# Side-chain substitutions in a minibinder against a biotin ligase

A tryptophan, lying beside a proline in a loop, is the only aromatic residue in the binding site considered here. It belongs to biotin--[biotin carboxyl-carrier protein] ligase from Eubacteriales, an enzyme that attaches biotin to a carrier protein.

The target sequence is: MEKGIYNDLDKIEISQIEETLVTRSLGRRIIYYEQIDSTNTQAKRLVKEELVKGALHGALILAEEQLNGRGRLGRDWSSPKEGGIWMSFILNPKLPVSSCPMLTLVAAMAVNSAIRRVSGLASFIKWPNDIVVNGKKVCGILTEITTGRTATGDSVKTAGSTNEARSETASEQDKPDMVDINIILGIGINANRKEFPSELYAKATSLSLEKGVELNRSCLIAEICNSLEKYYEEFVRQGDLAELKAEYEEYLINKGKQVLVLKEEEEYPAIALGINEQGALLIETKEHGVETIVSGEVSVRGVLGYV

The starting design, a minibinder of 69 residues, is: MKVETLKLFFIGMDPTKFEKLDEYINDNGDTVEKYEVKGSYEGDKMNYIVWSYTTKDGKEYLKVEEVEE

Predicted complex (target, then binder):
Amino acid sequence: MEKGIYNDLDKIEISQIEETLVTRSLGRRIIYYEQIDSTNTQAKRLVKEELVKGALHGALILAEEQLNGRGRLGRDWSSPKEGGIWMSFILNPKLPVSSCPMLTLVAAMAVNSAIRRVSGLASFIKWPNDIVVNGKKVCGILTEITTGRTATGDSVKTAGSTNEARSETASEQDKPDMVDINIILGIGINANRKEFPSELYAKATSLSLEKGVELNRSCLIAEICNSLEKYYEEFVRQGDLAELKAEYEEYLINKGKQVLVLKEEEEYPAIALGINEQGALLIETKEHGVETIVSGEVSVRGVLGYV
Amino acid sequence: MKVETLKLFFIGMDPTKFEKLDEYINDNGDTVEKYEVKGSYEGDKMNYIVWSYTTKDGKEYLKVEEVEE
Repeated sequence: MEKGIYNDLDKIEISQIEETLVTRSLGRRIIYYEQIDSTNTQAKRLVKEELVKGALHGALILAEEQLNGRGRLGRDWSSPKEGGIWMSFILNPKLPVSSCPMLTLVAAMAVNSAIRRVSGLASFIKWPNDIVVNGKKVCGILTEITTGRTATGDSVKTAGSTNEARSETASEQDKPDMVDINIILGIGINANRKEFPSELYAKATSLSLEKGVELNRSCLIAEICNSLEKYYEEFVRQGDLAELKAEYEEYLINKGKQVLVLKEEEEYPAIALGINEQGALLIETKEHGVETIVSGEVSVRGVLGYV
Repeated sequence: MKVETLKLFFIGMDPTKFEKLDEYINDNGDTVEKYEVKGSYEGDKMNYIVWSYTTKDGKEYLKVEEVEE
């Protein structure tokens, strides 16, 4: 029967999350949905309605179930709840905007650390921000950018950051209000999921399948909040990835391995060396030596499969 | 902002297009670079217009709109 596939006793409990949090801001405002199209999409909607810049920083959008993009509304499709975690943070970072892309890698380290701590599993990072156990994906991270409701064409500097909203004696050089973006940090975890479509058997798994027992999803959510705030504050204090790079590379499953680089419908082999200080992947090829892979027109995967 | 740094904002998805649409100086004297970014993540397609601003003193910021294409 359906015993053991999904248990209503494993329902996410907001009060347990709140009791476990040690954060100052991350996860202190939780907006929970039984169903939603996407937690990232809902987070973007909330930012567009925001009246006070930065007021949503640290808010956690959390869903029991996400509907897929092609059939979410109006589809008579029902799959059993799978015991996953779908969450999004709204971040309004107090950083130069050029430093904000590094938050994606900071998030990967934080989530990997939380998974290791709660599950005891040997999880790793697949560049840039998938988390894997035994070479299979257990977590995906999607970072998106959005601009709040006060953003307008070329007038952003004059409309959204006038000195009348701040004291004219304030030093703009010290902490300028020049960051006009919100980072939407989406995290999807196969926590207690037991079944996968056959096309995913080689590349996806869940924490419960690898551990052999179900996890407390509320505890894991809280520990992600705690870990993320710790890594976020460390990153902000340092101002760059220089001291965090070594930790990222320690858990980088790609490091030292042969990978396939997919560029413009061609595949070529390379050795993954690590990341640079901005989080781009460093590779070495026989023909071209060391190259930097930033994103966009290339993908990286393992020679024999996903990793 | 350097284009390589801007691309890192989209590192978690497979953009199929990253195209500079325009570059100009606005009324405040900022250098503005406008981009179209199309990508995908797990079958979901995203399309963004991104304005990258660099002020005369070298400070940087972004405006981002998601568009339906």

All structures and changes in binding described here come from computation, not from experiment. Each variant makes one substitution in the binder and is compared with the template, meaning the best design up to that point.

Variant 1. Y48N, in strand 3, lowers predicted affinity. The tyrosine forms a hydrogen bond with target E144, whereas asparagine finds no lasting partner, probably because it is too short to span the gap. The binder also shifts, and its M13 loses contact with target L142.

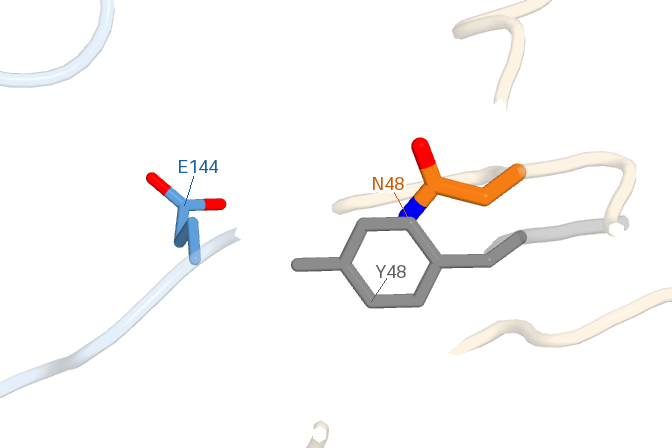
Y48N beside target E144, with the old side chain in gray, the new one in orange and target residues in blue. In every panel, a dashed line is a polar contact in that particular model; the discussion ignores those that don't recur across predictions.

Variant 2. The loop substitution E42L scores far below the template. Glutamate forms a salt bridge with target K137, which uncharged leucine cannot do. The variant has no reliable placement on the target, suggesting that this charge pair helps to position the binder.

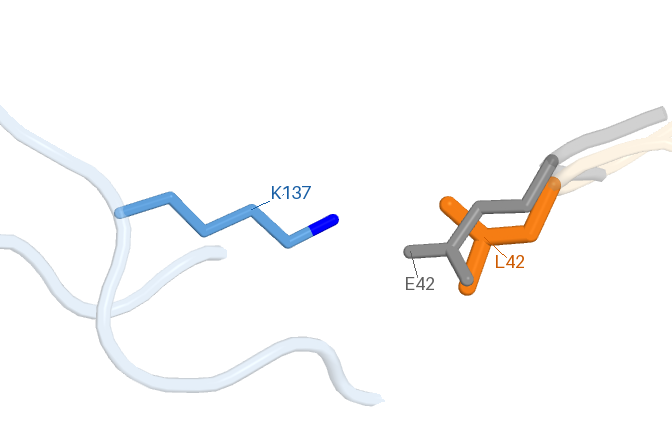
E42L laid onto the template's pose, with target K137.

Variant 3. With E66R, in strand 4, predicted affinity falls steeply. The glutamate pairs with target K44 but also lies near the negative charge of target E144. Arginine could relieve that repulsion, yet the variant cannot be placed with confidence. The likely reading is that attraction to the lysine matters more than the nearby like charge.

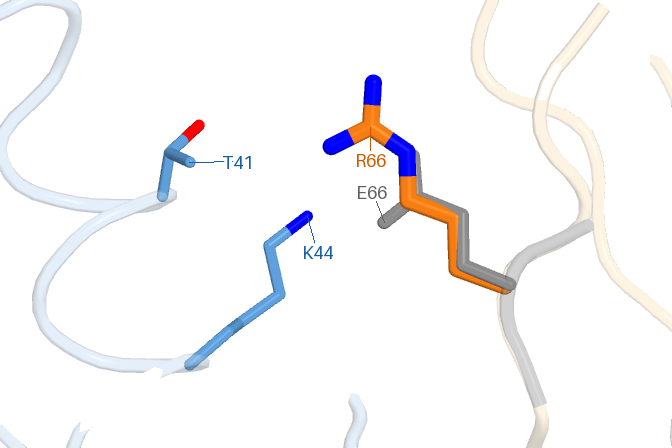
E66R overlaid on the template's pose, near target T41 and K44.

Variant 4. F10I, in helix 1, is predicted to be strongly deleterious. Phenylalanine only grazes target I145, so its contacts do not explain why the variant lacks a dependable binding mode. The ring may support the binder's own fold, or the β-branched isoleucine may suit the helix poorly.

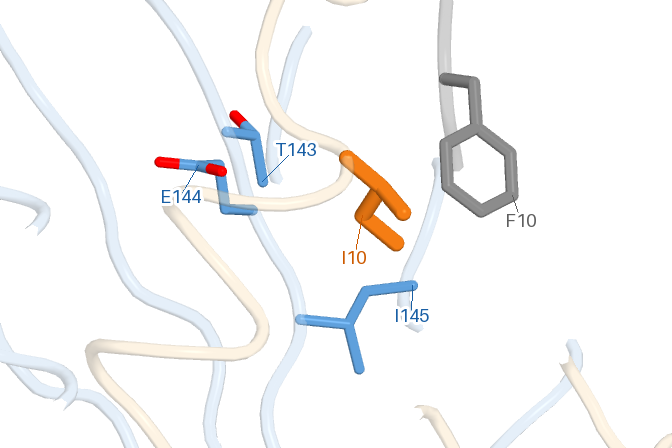
F10I laid onto the template's pose, with target T143, E144 and I145.

Variant 5. L8M, also in helix 1, raises predicted affinity. Leucine rests against target P101, A280 and V294, and methionine keeps these partners while also reaching G279. Its longer, unbranched chain presumably follows this largely nonpolar surface more closely. L8M is carried forward in the template.

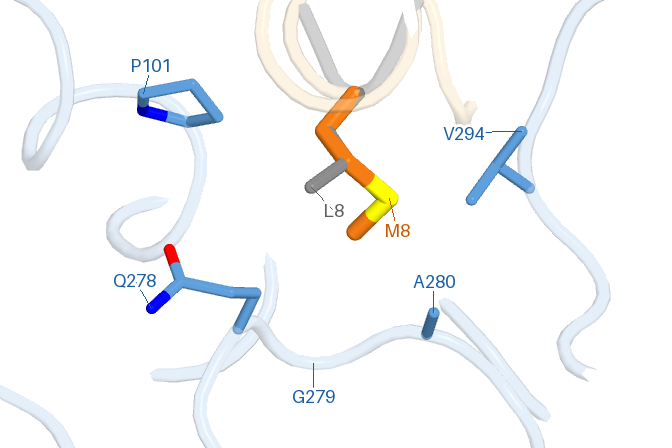
L8M among target P101, Q278, G279, A280 and V294.

Variant 6. Y41V, in strand 2, underperforms in silico. Tyrosine lies against target L142, while valine gives up that contact and meets target G71 instead. A small side chain touching glycine is probably a poor exchange for a broad ring covering leucine.

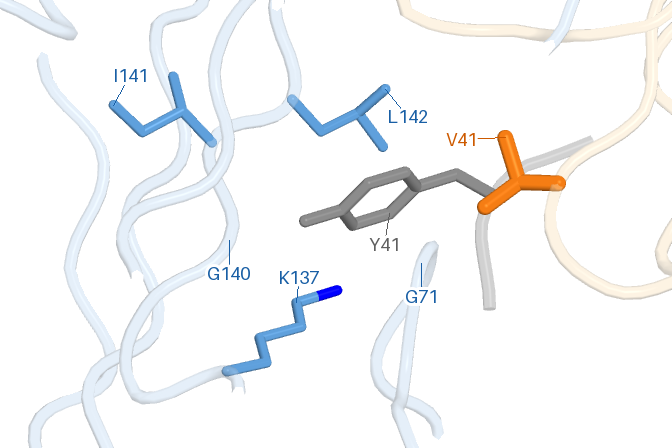
Y41V with target G71, K137, G140, I141 and L142.

Variant 7. Predicted affinity drops sharply with the loop substitution N28M. Asparagine makes only glancing contact with target P176, and the methionine variant has no well-defined position on the target. The contacts leave this unexplained, although asparagine often supports loop conformations that other residues adopt less readily.

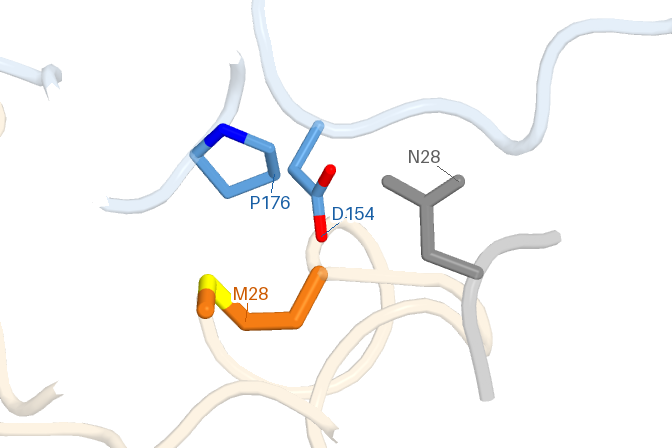
N28M superimposed on the template's pose, near target D154 and P176.

Variant 8. M1Y, at the binder's amino terminus, scores far below the template. Methionine lies against target V97 and S98, but with tyrosine no trustworthy complex emerges. A rigid, bulky ring may be unable to settle where the flexible chain fits.

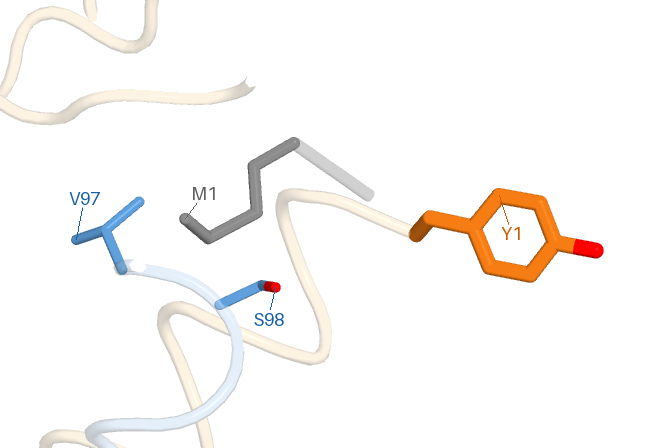
M1Y laid onto the template's pose, beside target V97 and S98.

Variant 9. P15V, in strand 1, is predicted to be beneficial. Proline brushes target G296 and E297, and valine has no persistent target contact in this variant, so the contacts do not account for the gain. One possibility is that valine, which favors strands and restores the backbone NH that proline lacks, improves the local structure. The template now carries L8M and P15V.

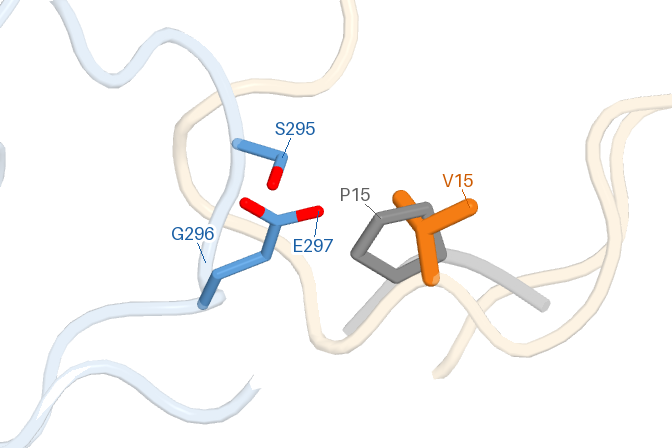
P15V alongside target S295, G296 and E297.

Variant 10. Y41L, in strand 2, underperforms in silico by a wide margin. In the current template, tyrosine both touches target L142 and forms a hydrogen bond with the backbone of target I141. Leucine keeps only the nonpolar contact. Elsewhere, binder M8, I11 and M13 lose touch with target A280, W127 and L142, respectively. Taken with Y41V, this suggests that hydrophobicity alone cannot replace the reach, ring and hydroxyl of tyrosine.

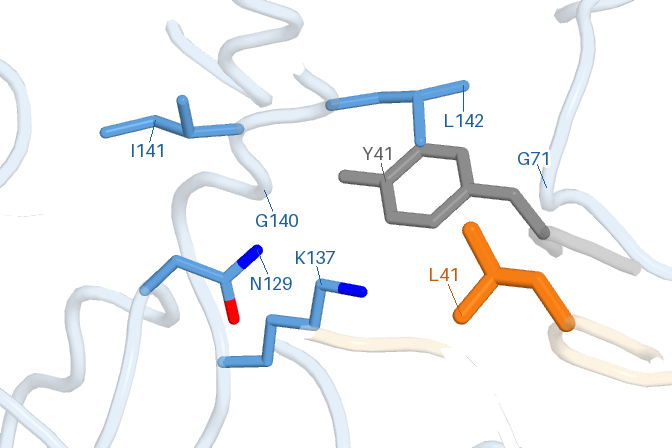
Y41L with target residues including N129, I141 and L142.

Variant 11. K59Q, in strand 4, is predicted to be neutral. Although the lysine touches target M178 in the starting design, it has no stable target contact in the current template, and neither does glutamine. Its charge appears dispensable, and the template stays as it is.

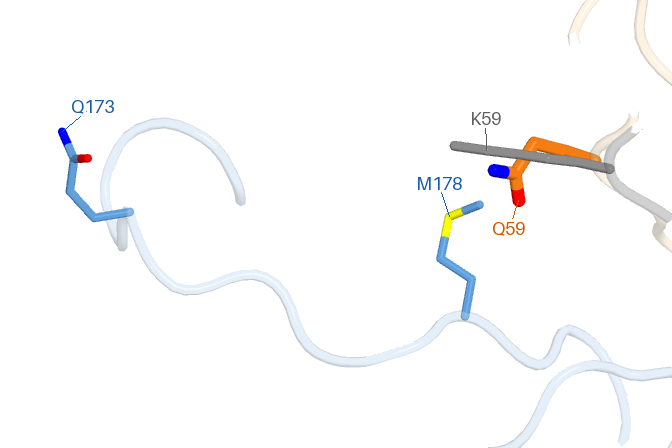
K59Q near target Q173 and M178.

Variant 12. The loop substitution M13Q leaves predicted affinity essentially unchanged. Both side chains lie against target L142. Glutamine is close to methionine in length, and its methylene groups may supply a similar surface despite the polar tip. The template retains M13.

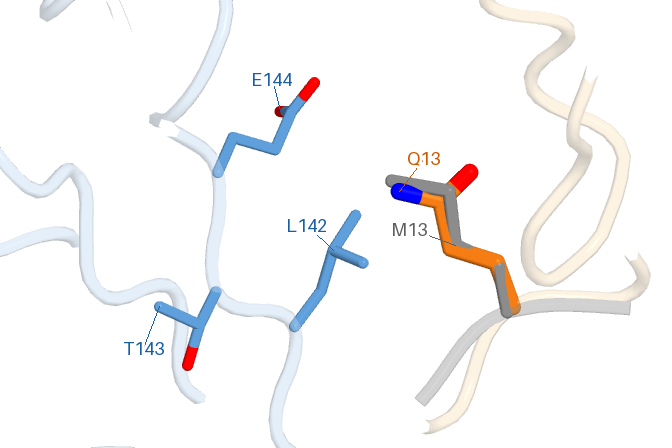
M13Q beside target L142, T143 and E144.

Variant 13. G43H, in a loop, scores about level with the template. Glycine skims target R70 and L73, and histidine makes similarly marginal contact with target R72, so the position seems to have room for a larger residue. Binder M1 loses its contact with target S98 at no evident net cost. The substitution is not kept.

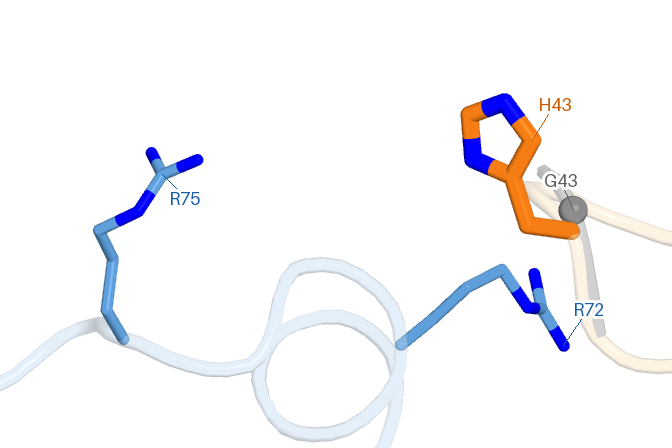
G43H near target R72 and R75.

Variant 14. With K63N, in strand 4, predicted affinity holds about steady. Lysine scarcely reaches target T147, whereas asparagine forms a hydrogen bond with it and also contacts target A151. A new hydrogen bond need not bring a net gain, since both partners must give up bonds to water, and that may be the case here. K63 remains in the template.

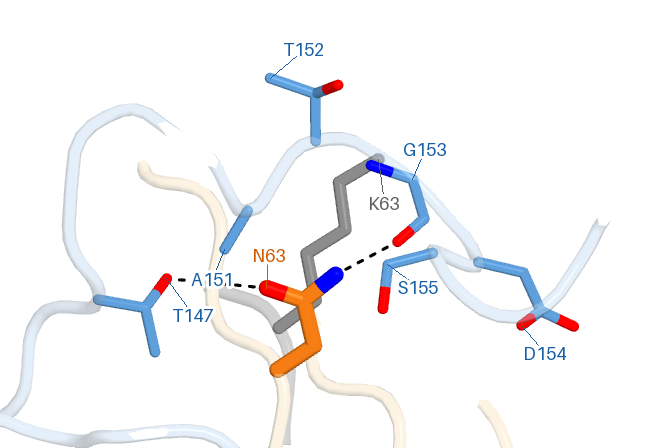
K63N with target residues including T147, A151 and D154.

Variant 15. I11V, in the loop after helix 1, is neutral in silico. Valine preserves the contacts that isoleucine makes with target T104, P128 and the site's tryptophan, W127. The extra carbon of isoleucine apparently contributes little, and the template is unchanged.

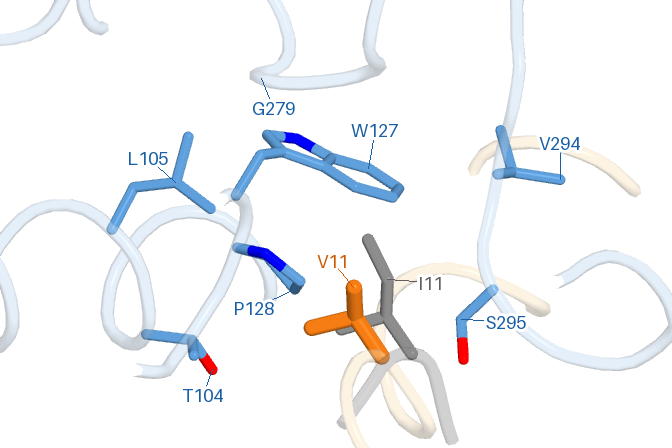
I11V facing target residues including T104, W127 and P128.

Variant 16. I11L, at the same position, scores on a par with the template and is not retained. Leucine stays against target W127 and P128 but exchanges T104 for S295. Together with I11V, this implies that the surface around the tryptophan accepts aliphatic side chains of several shapes.

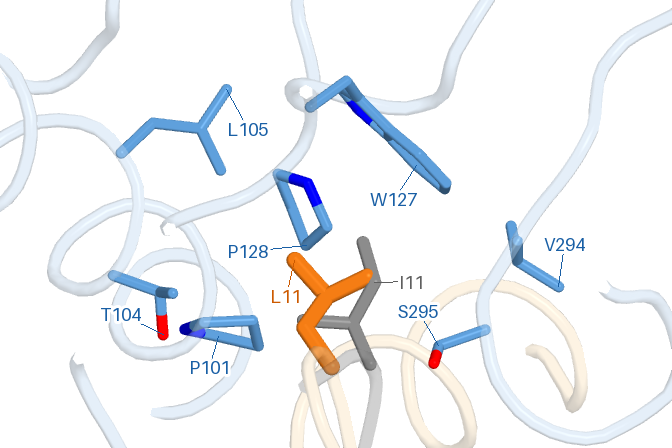
I11L among target residues including T104, W127, P128 and S295.

Variant 17. G12S, in the same loop, outperforms the template in silico. Serine preserves glycine's backbone hydrogen bond to target N129, fits against target N129 and L142, and adds a hydrogen bond to the backbone of target T143. Elsewhere, binder V15, M46 and L62 gain contacts with target E297, L142 and I181, respectively. The small polar side chain plausibly fills a gap and steadies the loop, helping the binder to seat more closely. G12S is kept.

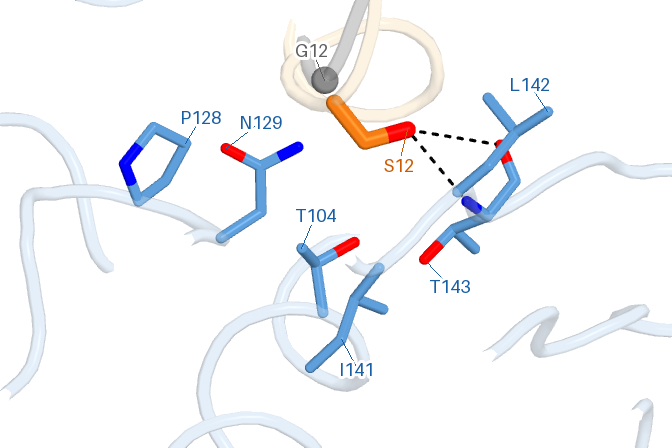
G12S with target residues including N129, L142 and T143.

The best design overall combines L8M, G12S and P15V. It scores far above the starting design, and its interface is predicted with confidence.

Its sequence is: MKVETLKMFFISMDVTKFEKLDEYINDNGDTVEKYEVKGSYEGDKMNYIVWSYTTKDGKEYLKVEEVEE

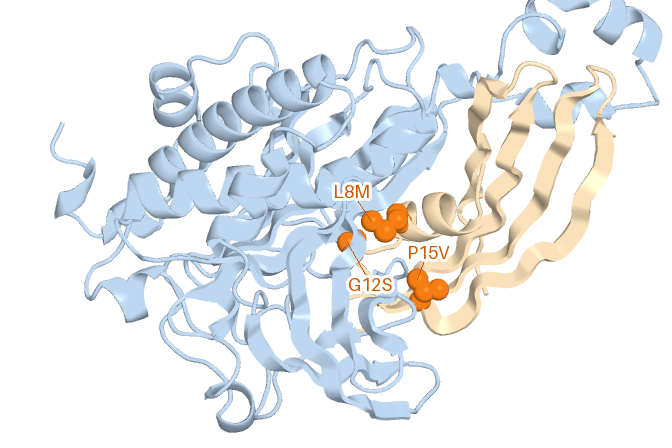
The final complex, with the target in pale blue, the binder in pale orange and the side chains that differ from the start as orange spheres.

Against this target, the predictions favor a binder that covers the nonpolar surfaces with helix 1 and its neighboring loops. Methionine is preferred to leucine at binder position 8, against target P101, G279, A280 and V294, while binder F9 covers target V97, C100, P101 and I145. Position 11 can meet target W127 with isoleucine, valine or leucine. Serine is favored over glycine at position 12, and valine over proline at position 15, which in the final complex forms a backbone hydrogen bond with target G296. Binder L62 and V64, which like F9 are not varied here, extend the nonpolar contact along strand 4.

The predictions also favor specific polar partners: tyrosines at binder positions 41 and 48 for the target's I141 backbone and E144, and glutamates at 42 and 66 for target K137 and K44. They disfavor shortening those tyrosines, removing the charge at 42 or reversing it at 66, and placing tyrosine at position 1. Binder positions 13, 43, 59 and 63 tolerate the substitutions examined. Sparse contact is no guarantee of such tolerance, however, because F10 and N28 hardly meet the target, yet F10I and N28M are both predicted to be strongly deleterious.